# Mutating a minibinder against a Burkholderiaceae carrier domain

The target, a carrier domain-containing protein from Burkholderiaceae: MKADLRSIISETACLDVPVASLSDTDDLYAVGLSSLGTIRVMLAIEEALGIEIPAELITFDLFQSIESLARMLASLKQDRRTECAPFAAMQRRE

The starting 63-residue minibinder: MSYREMKDRLREVAAYGERLVDSVERGAAAGDSPETTRRRMAAVDREIFNMFMAVVRAAIASN

Predicted structure:
């Protein structure tokens, strides 16, 4: 997930530094993420991952770091716990 | 506003934003100082941000 985000940001955001030089929590706006870049990154994430980001989650803080984007994506992909689960998890379907 | 409508409008904002950035870059190539270029790019960025959030707000507020 974060590796995919790093690839997308590297290709679309036109940052002032290489994405490889950033930690997950580094402020992307401080290194050159523009408002145009945020739109490009959002659209690229939706296209690459096949998701729709709800309007309620689109905030200035969403694009603050690789970590903030990853956290939002994790909230949208919470369904992994229900897929291919052990038999014990199936008993909670009622 | 539906999610599809929001996305289409954001693509339009991005296309418009590209034109504004191109205009600032052309000014720099034509001799605008780095200071002038930074000021103009900051103004463009603010306008694009305001448009971005206006589209998002409309999507949240509408049916």
């Amino acid at each position: 997930m974060k590796a995919d985000l790093r690839s997308i940001i590297s290709e679309t955001a036109c940052l002032d530094v290489p994405v490889a030089s950033l930690s997950d929590t580094d402020d992307l706006y401080a290194v050159g993420l523009s408002s145009l870049g945020t739109i490009r990154v959002m659209l690229a994430i939706e296209e690459a991952l096949g998701i729709e980001i709800p309007a309620e989650l689109i905030t200035f803080d969403l694009f603050q770091s690789i970590e903030s984007l990853a956290r939002m994506l994790a909230s949208l992909k919470q369904d992994r716990r229900t897929e291919c689960a052990p038999f014990a998890a199936m008993q909670r379907r009622e | 506003m539906s999610y599809r409508e929001m996305k289409d409008r954001l693509r339009e904002v991005a296309a418009y934003g590209e034109r504004l950035v191109d205009s600032v870059e052309r000014g720099a190539a034509a001799g605008d100082s780095p200071e002038t270029t930074r000021r103009r790019m900051a103004a463009v960025d603010r306008e694009i941000f305001n448009m971005f959030m206006a589209v998002v707000r409309a999507a949240i507020a509408s049916n």

Two binder helices lay across a hydrophobic target patch that included Leu36, Ile39, Met42, Leu43, Ile58, Phe60 and Phe63. Around it sat the target's polar Ser35, Arg40, Glu46 and Glu52. Nothing was measured in a lab: structures and outcomes alike were computed.

Each mutant was made from the running best and compared with it, and its mutations were carried forward only where stated. Residues belong to the binder unless marked as the target's.

## Phe49Tyr + Phe52Met

On helix 2, Phe49 rested on target Phe60, and Phe52 on target Thr38, Ile39, Ile58 and Phe63. Put simply, the mutant was predicted to stick just as before. Tyr49 kept its partner, while Met52 met only target Ile39, suggesting that a flexible hydrophobic chain could stand in for the ring.

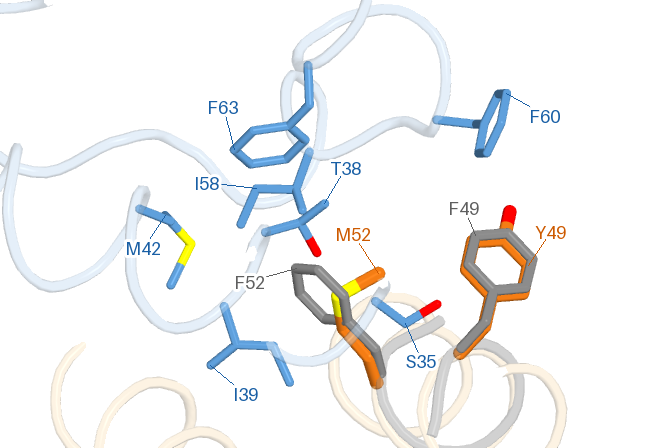
Phe49Tyr + Phe52Met near target Ile39, Phe60 and Phe63, with old side chains gray, new ones orange and target residues blue. Each close-up shows one of several predicted models, with close polar atoms joined by dashes; the text follows the consensus of the predictions, so the two can differ.

## Ile48Val + Ala59Val

On helix 2, Ile48 lay against target Ser35 and Leu36, and Ala59 grazed target Ala55. After these mutations, predicted affinity held. Val48 kept the same partners and Val59 settled against target Ala55, which Met6 left, so gains and losses may have balanced.

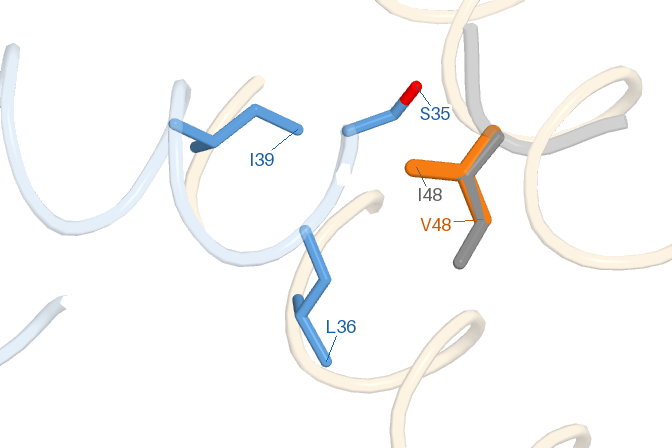
Ile48Val beside target Ser35, Leu36 and Ile39.

## Gly17Leu + Phe49Ser

Gly17, on helix 1, just reached target Leu36, and Phe49 contacted target Phe60. My read of the prediction: probably a large loss in affinity. The binder could not be placed reliably. Leucine may have crowded target Leu36, but neither mutation was tested alone.

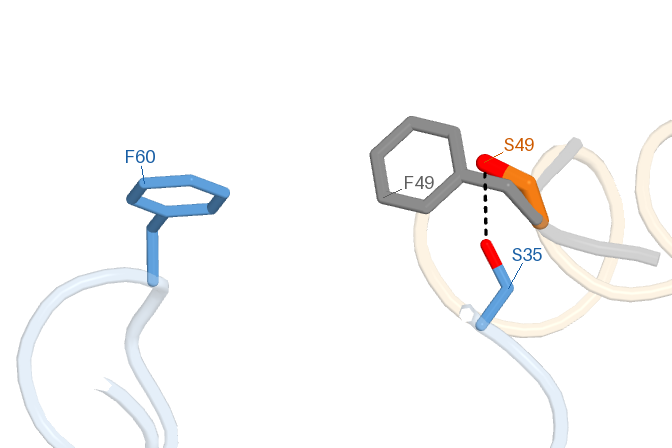
Phe49Ser with target Ser35 and Phe60.

## Leu10Arg + Ile60Glu

Leu10, on helix 1, touched target Met42, while Ile60, on helix 2, covered target Ala55 and Glu56. The change seemed to hurt predicted binding. Arg10 kept its partner and formed salt bridges with target Glu46 and Glu52, but Glu60 scarcely reached the target, and Met6, Lys7 and Phe52 each lost some packing. Those losses may have outweighed the new charge pairs.

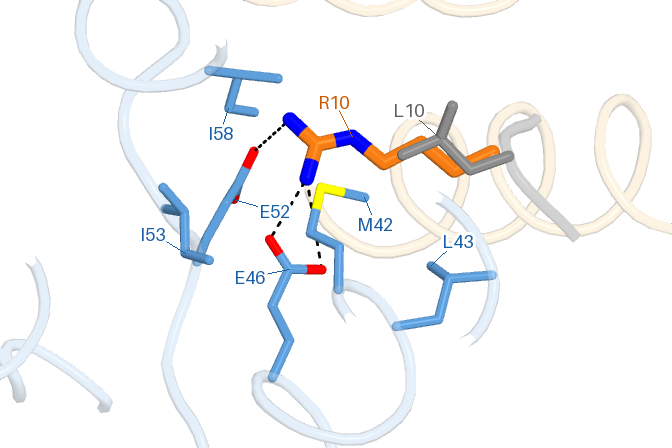
Leu10Arg near target Met42, Glu46 and Glu52, with the old binder laid onto the new pose.

## Val13Ile

Val13, on helix 1, leaned on target Ile39. In short, the mutant was expected to stick about as tightly. Ile13 kept that contact while Phe49 slipped off target Phe60, and the extra carbon apparently bought nothing.

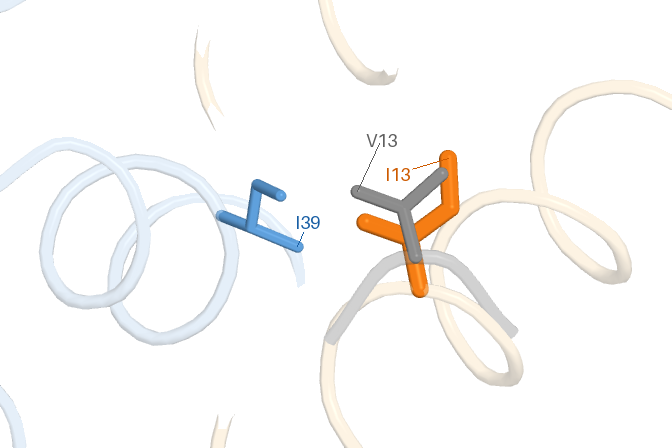
Val13Ile beside target Ile39.

## Ala14Ser

Ala14, on helix 1, brushed target Leu36 and Ile39. With Ala14Ser, computed affinity held. Serine skimmed the same residues and target Arg40, probably too lightly for its hydroxyl to matter.

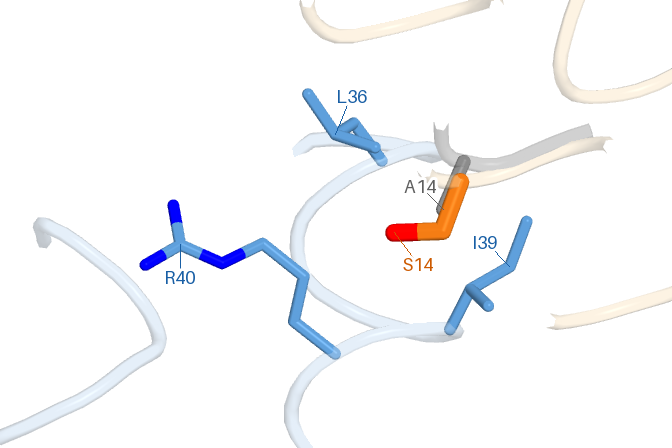
Ala14Ser with target Leu36, Ile39 and Arg40.

## Tyr3Arg + Asp45Thr

Tyr3, on helix 1, hydrogen-bonded to target Glu46 and lay against target Glu52. Asp45, on helix 2, made a network of hydrogen bonds with target Ser35. My read here: probably a loss in modelled affinity. Arg3 formed a salt bridge with target Glu46, but Thr45 retained only the bond from its own backbone, and Met6 lost its packing. The thinner network was one plausible cause.

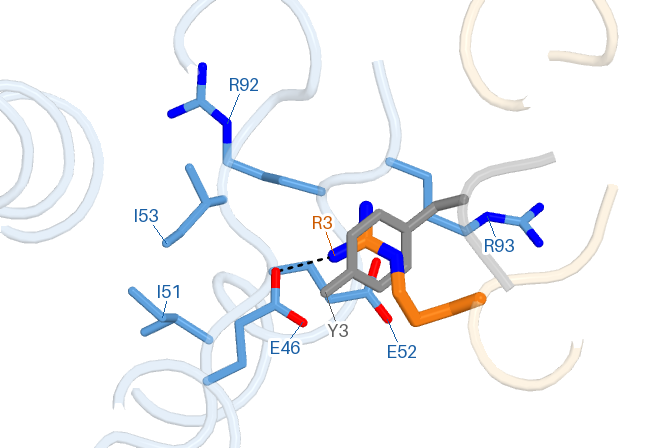
Tyr3Arg near target Glu46, Glu52 and Ile53.

## Gly17His + Ile48Phe

Gly17 and Ile48 both bordered target Leu36, with Ile48 also on target Ser35. The change seemed to hurt predicted binding badly. No dependable arrangement of the complex emerged, perhaps because this corner had no room for the added rings.

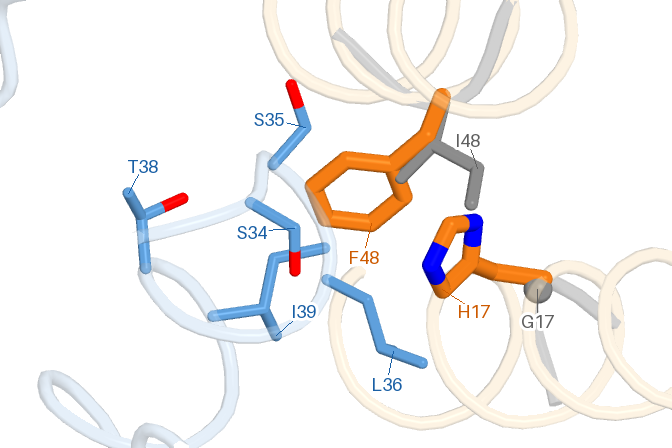
Gly17His + Ile48Phe laid onto the earlier design's pose, near target Ser35, Leu36 and Ile39.

## Lys7Glu + Met41His

Lys7, on helix 1, lay along target Leu43, while Met41, on helix 2, had no lasting contact. Put simply, the mutant was predicted to stick as before. Glu7 sat near the like charge of target Glu46, His41 stayed clear, and Phe52 gained target Met42. Any repulsion was apparently small or offset.

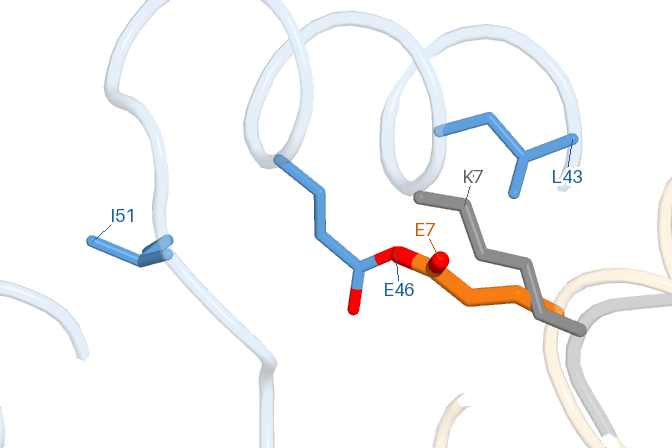
Lys7Glu beside target Leu43 and Glu46.

## Phe52Met

Phe52 nestled among target Thr38, Ile39, Ile58 and Phe63. With Phe52Met alone, predicted affinity held. Methionine again engaged only target Ile39, and the contacts did not explain why so little was lost.

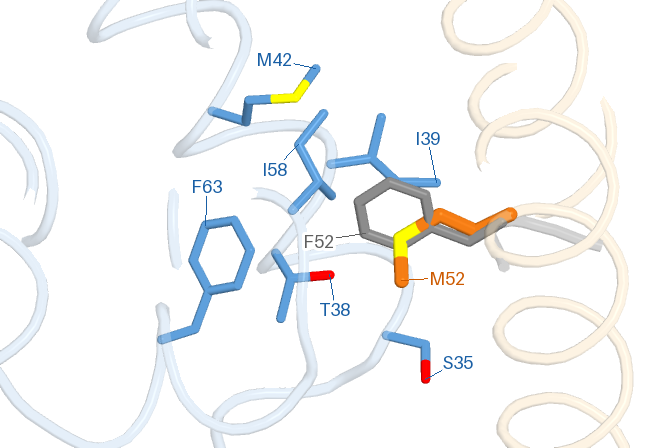
Phe52Met among target Thr38, Ile39, Ile58 and Phe63.

## Phe49Tyr

Phe49 sat against target Phe60. My read on Phe49Tyr alone: probably no real difference in predicted binding. Tyrosine only grazed target Ser35 and Phe60, and Ile48 left target Leu36, hinting that the contact between the rings was worth little.

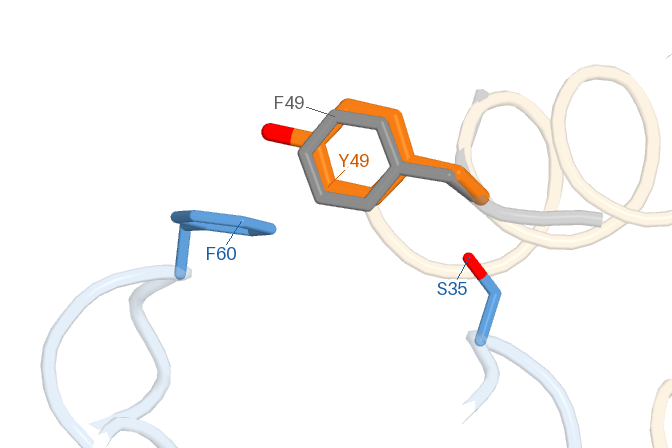
Phe49Tyr with target Ser35 and Phe60.

## Phe49Gly

This mutation removed the side chain that met target Phe60. The change seemed to help predicted binding, and the mutant became the running best. Gly49 hardly touched the target, but Tyr3 gained packing and a hydrogen bond at target Ile53, and Lys7 reached target Glu46, while Met6 and Asp45 shed some packing. Removing the ring may have let the helices seat better.

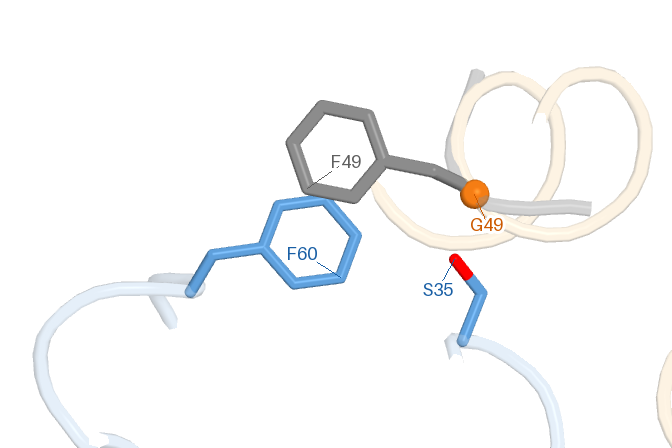
Phe49Gly with target Ser35 and Phe60.

## Leu10Ala + Asp45Ile

Leu10 covered target Met42, and Asp45 hydrogen-bonded to target Ser35. In plain terms, the mutant was predicted to stick far less tightly. Its position on the target was uncertain. Alanine lacks leucine's reach and isoleucine's side chain cannot hydrogen-bond, so either could have contributed.

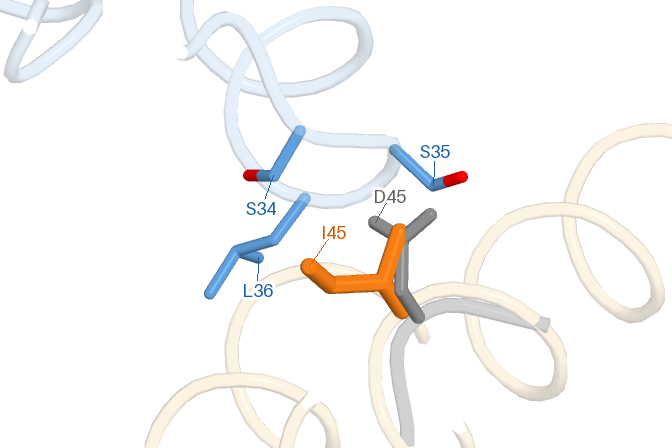
Asp45Ile laid onto the earlier design's pose, near target Ser34, Ser35 and Leu36.

## Ala14Val + Phe52Val

Ala14 skimmed target Leu36 and Ile39, while Phe52 filled its pocket, now including target Phe60. As a result of these mutations, predicted affinity fell sharply. Val14 pressed on both neighbours, but Val52 kept only target Ile39, which Val13 lost. Valine was probably too short at 52, and may also have acted as a wedge at 14.

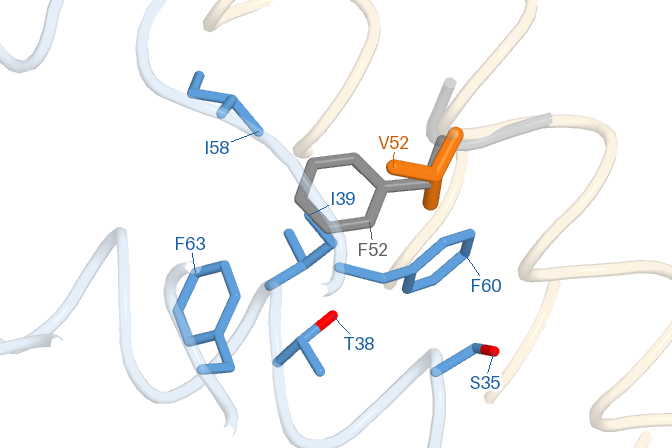
Phe52Val among target Ile39, Ile58, Phe60 and Phe63.

## Asp45His + Phe52Arg

Asp45 held target Ser35, and Phe52 occupied the hydrophobic pocket. My read of this pair: probably a large loss in computed affinity. No trustworthy placement was found. Burying arginine's charge would be costly, and histidine may have fitted the hydrogen-bond network poorly.

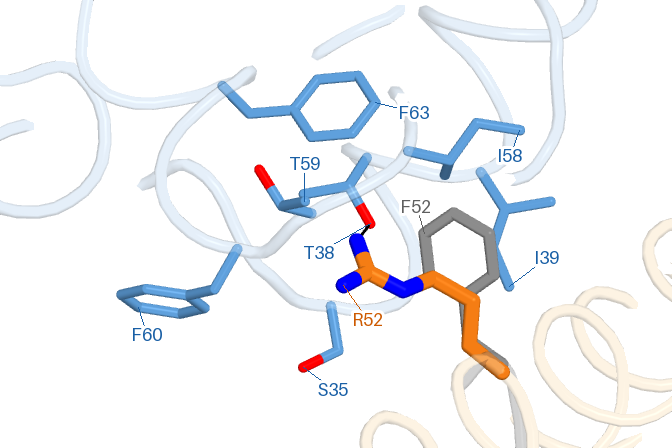
Phe52Arg with target Ile39, Ile58, Phe60 and Phe63.

## Phe52Tyr + Val56Arg

Phe52 sat in the pocket, and Val56, a turn along helix 2, touched target Ala55 and Ile58. The change seemed to hurt modelled binding greatly. Tyr52 lost target Thr38 and Phe63. Arg56 hydrogen-bonded to the backbone of target Ile58 but left target Ala55, and Met53 came off target Thr59. Polar groups probably suited this greasy surface poorly, though the blame could not be divided.

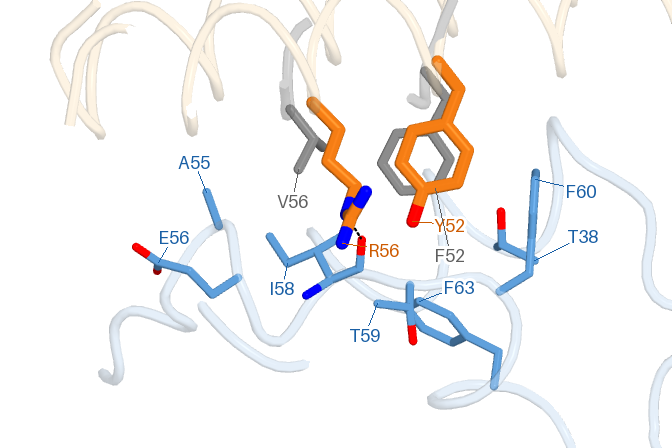
Phe52Tyr + Val56Arg near target Thr38, Ala55, Ile58 and Phe63.

## Gly49Tyr + Arg57Ser

Gly49 lightly met target Ser35 and Phe60, while Arg57, on helix 2, had no consistent partner. Put simply, the mutant was predicted to stick less tightly. Tyr49 rested on target Phe60, but Tyr3 and Ile48 lost packing. This fitted the idea that a ring at 49 hindered seating, although Arg57Ser could have contributed.

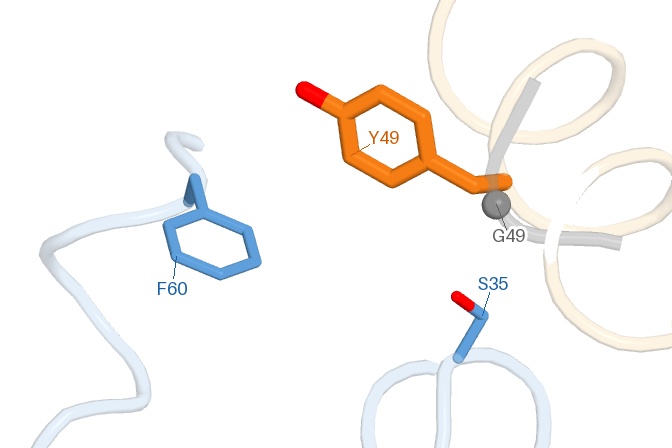
Gly49Tyr with target Ser35 and Phe60.

## Glu18Gln + Asp45Asn

Glu18, on helix 1, lay against target Leu36, and Asp45 hydrogen-bonded to target Ser35. As a result of these mutations, predicted affinity increased, and both joined the running best. Gln18 traded its packing for a hydrogen bond to target Arg40, while Asn45 preserved the network and added contact with target Ser34. Neutral amides may have supplied hydrogen bonds at a lower cost of shedding water, but neither was tested alone.

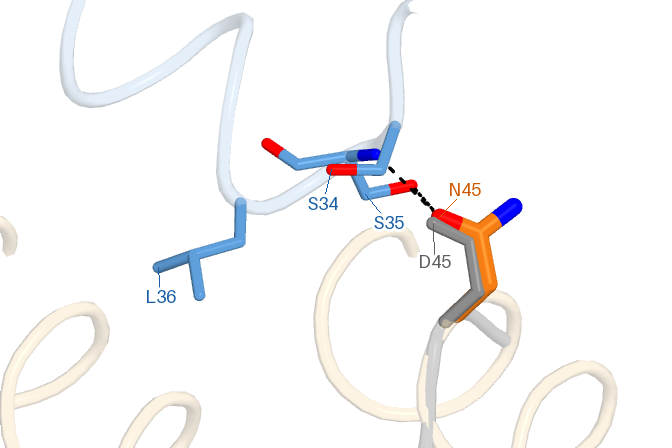
Asp45Asn beside target Ser34, Ser35 and Leu36.

## Lys7Gln + Ala59Tyr

Lys7 touched target Leu43 and by now formed a salt bridge with target Glu46, while Ala59 just reached target Ala55. My read: probably a gain in predicted affinity, and both mutations were kept. Gln7 stayed on target Leu43 and hydrogen-bonded to target Glu46. Tyr59 covered target Ala55, although Ile60 left target Glu56. Either the new hydrogen bond or the broader packing could have been responsible.

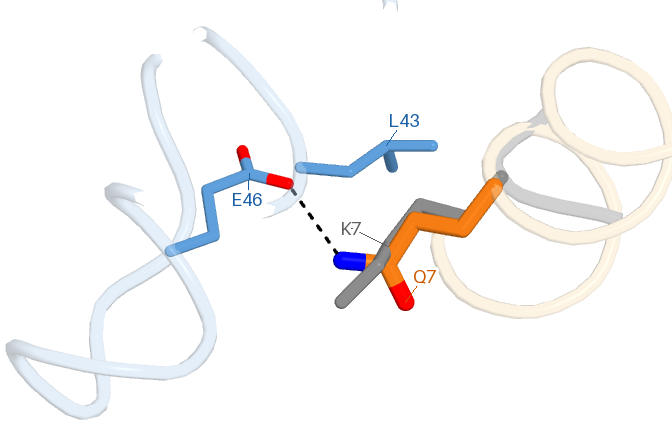
Lys7Gln beside target Leu43 and Glu46.

## Lys7Gln + Glu18Gln + Asp45Asn + Phe49Gly + Ala59Tyr

The best design of the series carried these mutations. It ranked far above the start, with a confidently predicted interface.

Its sequence: MSYREMQDRLREVAAYGQRLVDSVERGAAAGDSPETTRRRMAAVNREIGNMFMAVVRAYIASN

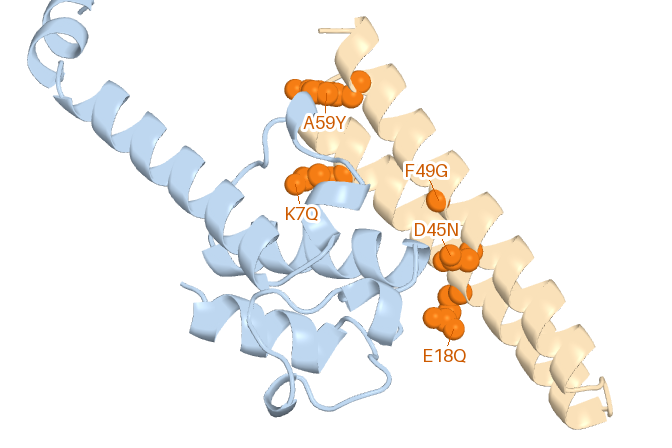
The final complex, with the target pale blue, the binder pale orange and side chains that differ from the start as orange spheres.

## What this target wants from a binder

The predictions favored a large, nonpolar side chain at binder position 52, facing the pocket around target Ile39, Ile58 and Phe63. Phenylalanine and methionine both served, whereas paired mutants containing valine, tyrosine or arginine there fared far worse. Leu10, Val13, Ile48, Met53, Val56, Tyr59 and Ile60 supplied the surrounding packing.

At the rim, they favored neutral hydrogen-bonding side chains: Asn45 for target Ser35, Gln18 for target Arg40, and Tyr3 and Gln7 for target Glu46. At position 49, glycine ranked above the aromatic rings despite touching less, a reason to judge a residue by its effect on the whole interface.

The predictions argued against bulk at 17, charges at the packing positions 10, 52, 56 and 60, and side chains at 45 that break its hydrogen bonds. These warnings all came from paired mutations, so each applies only tentatively to a single position.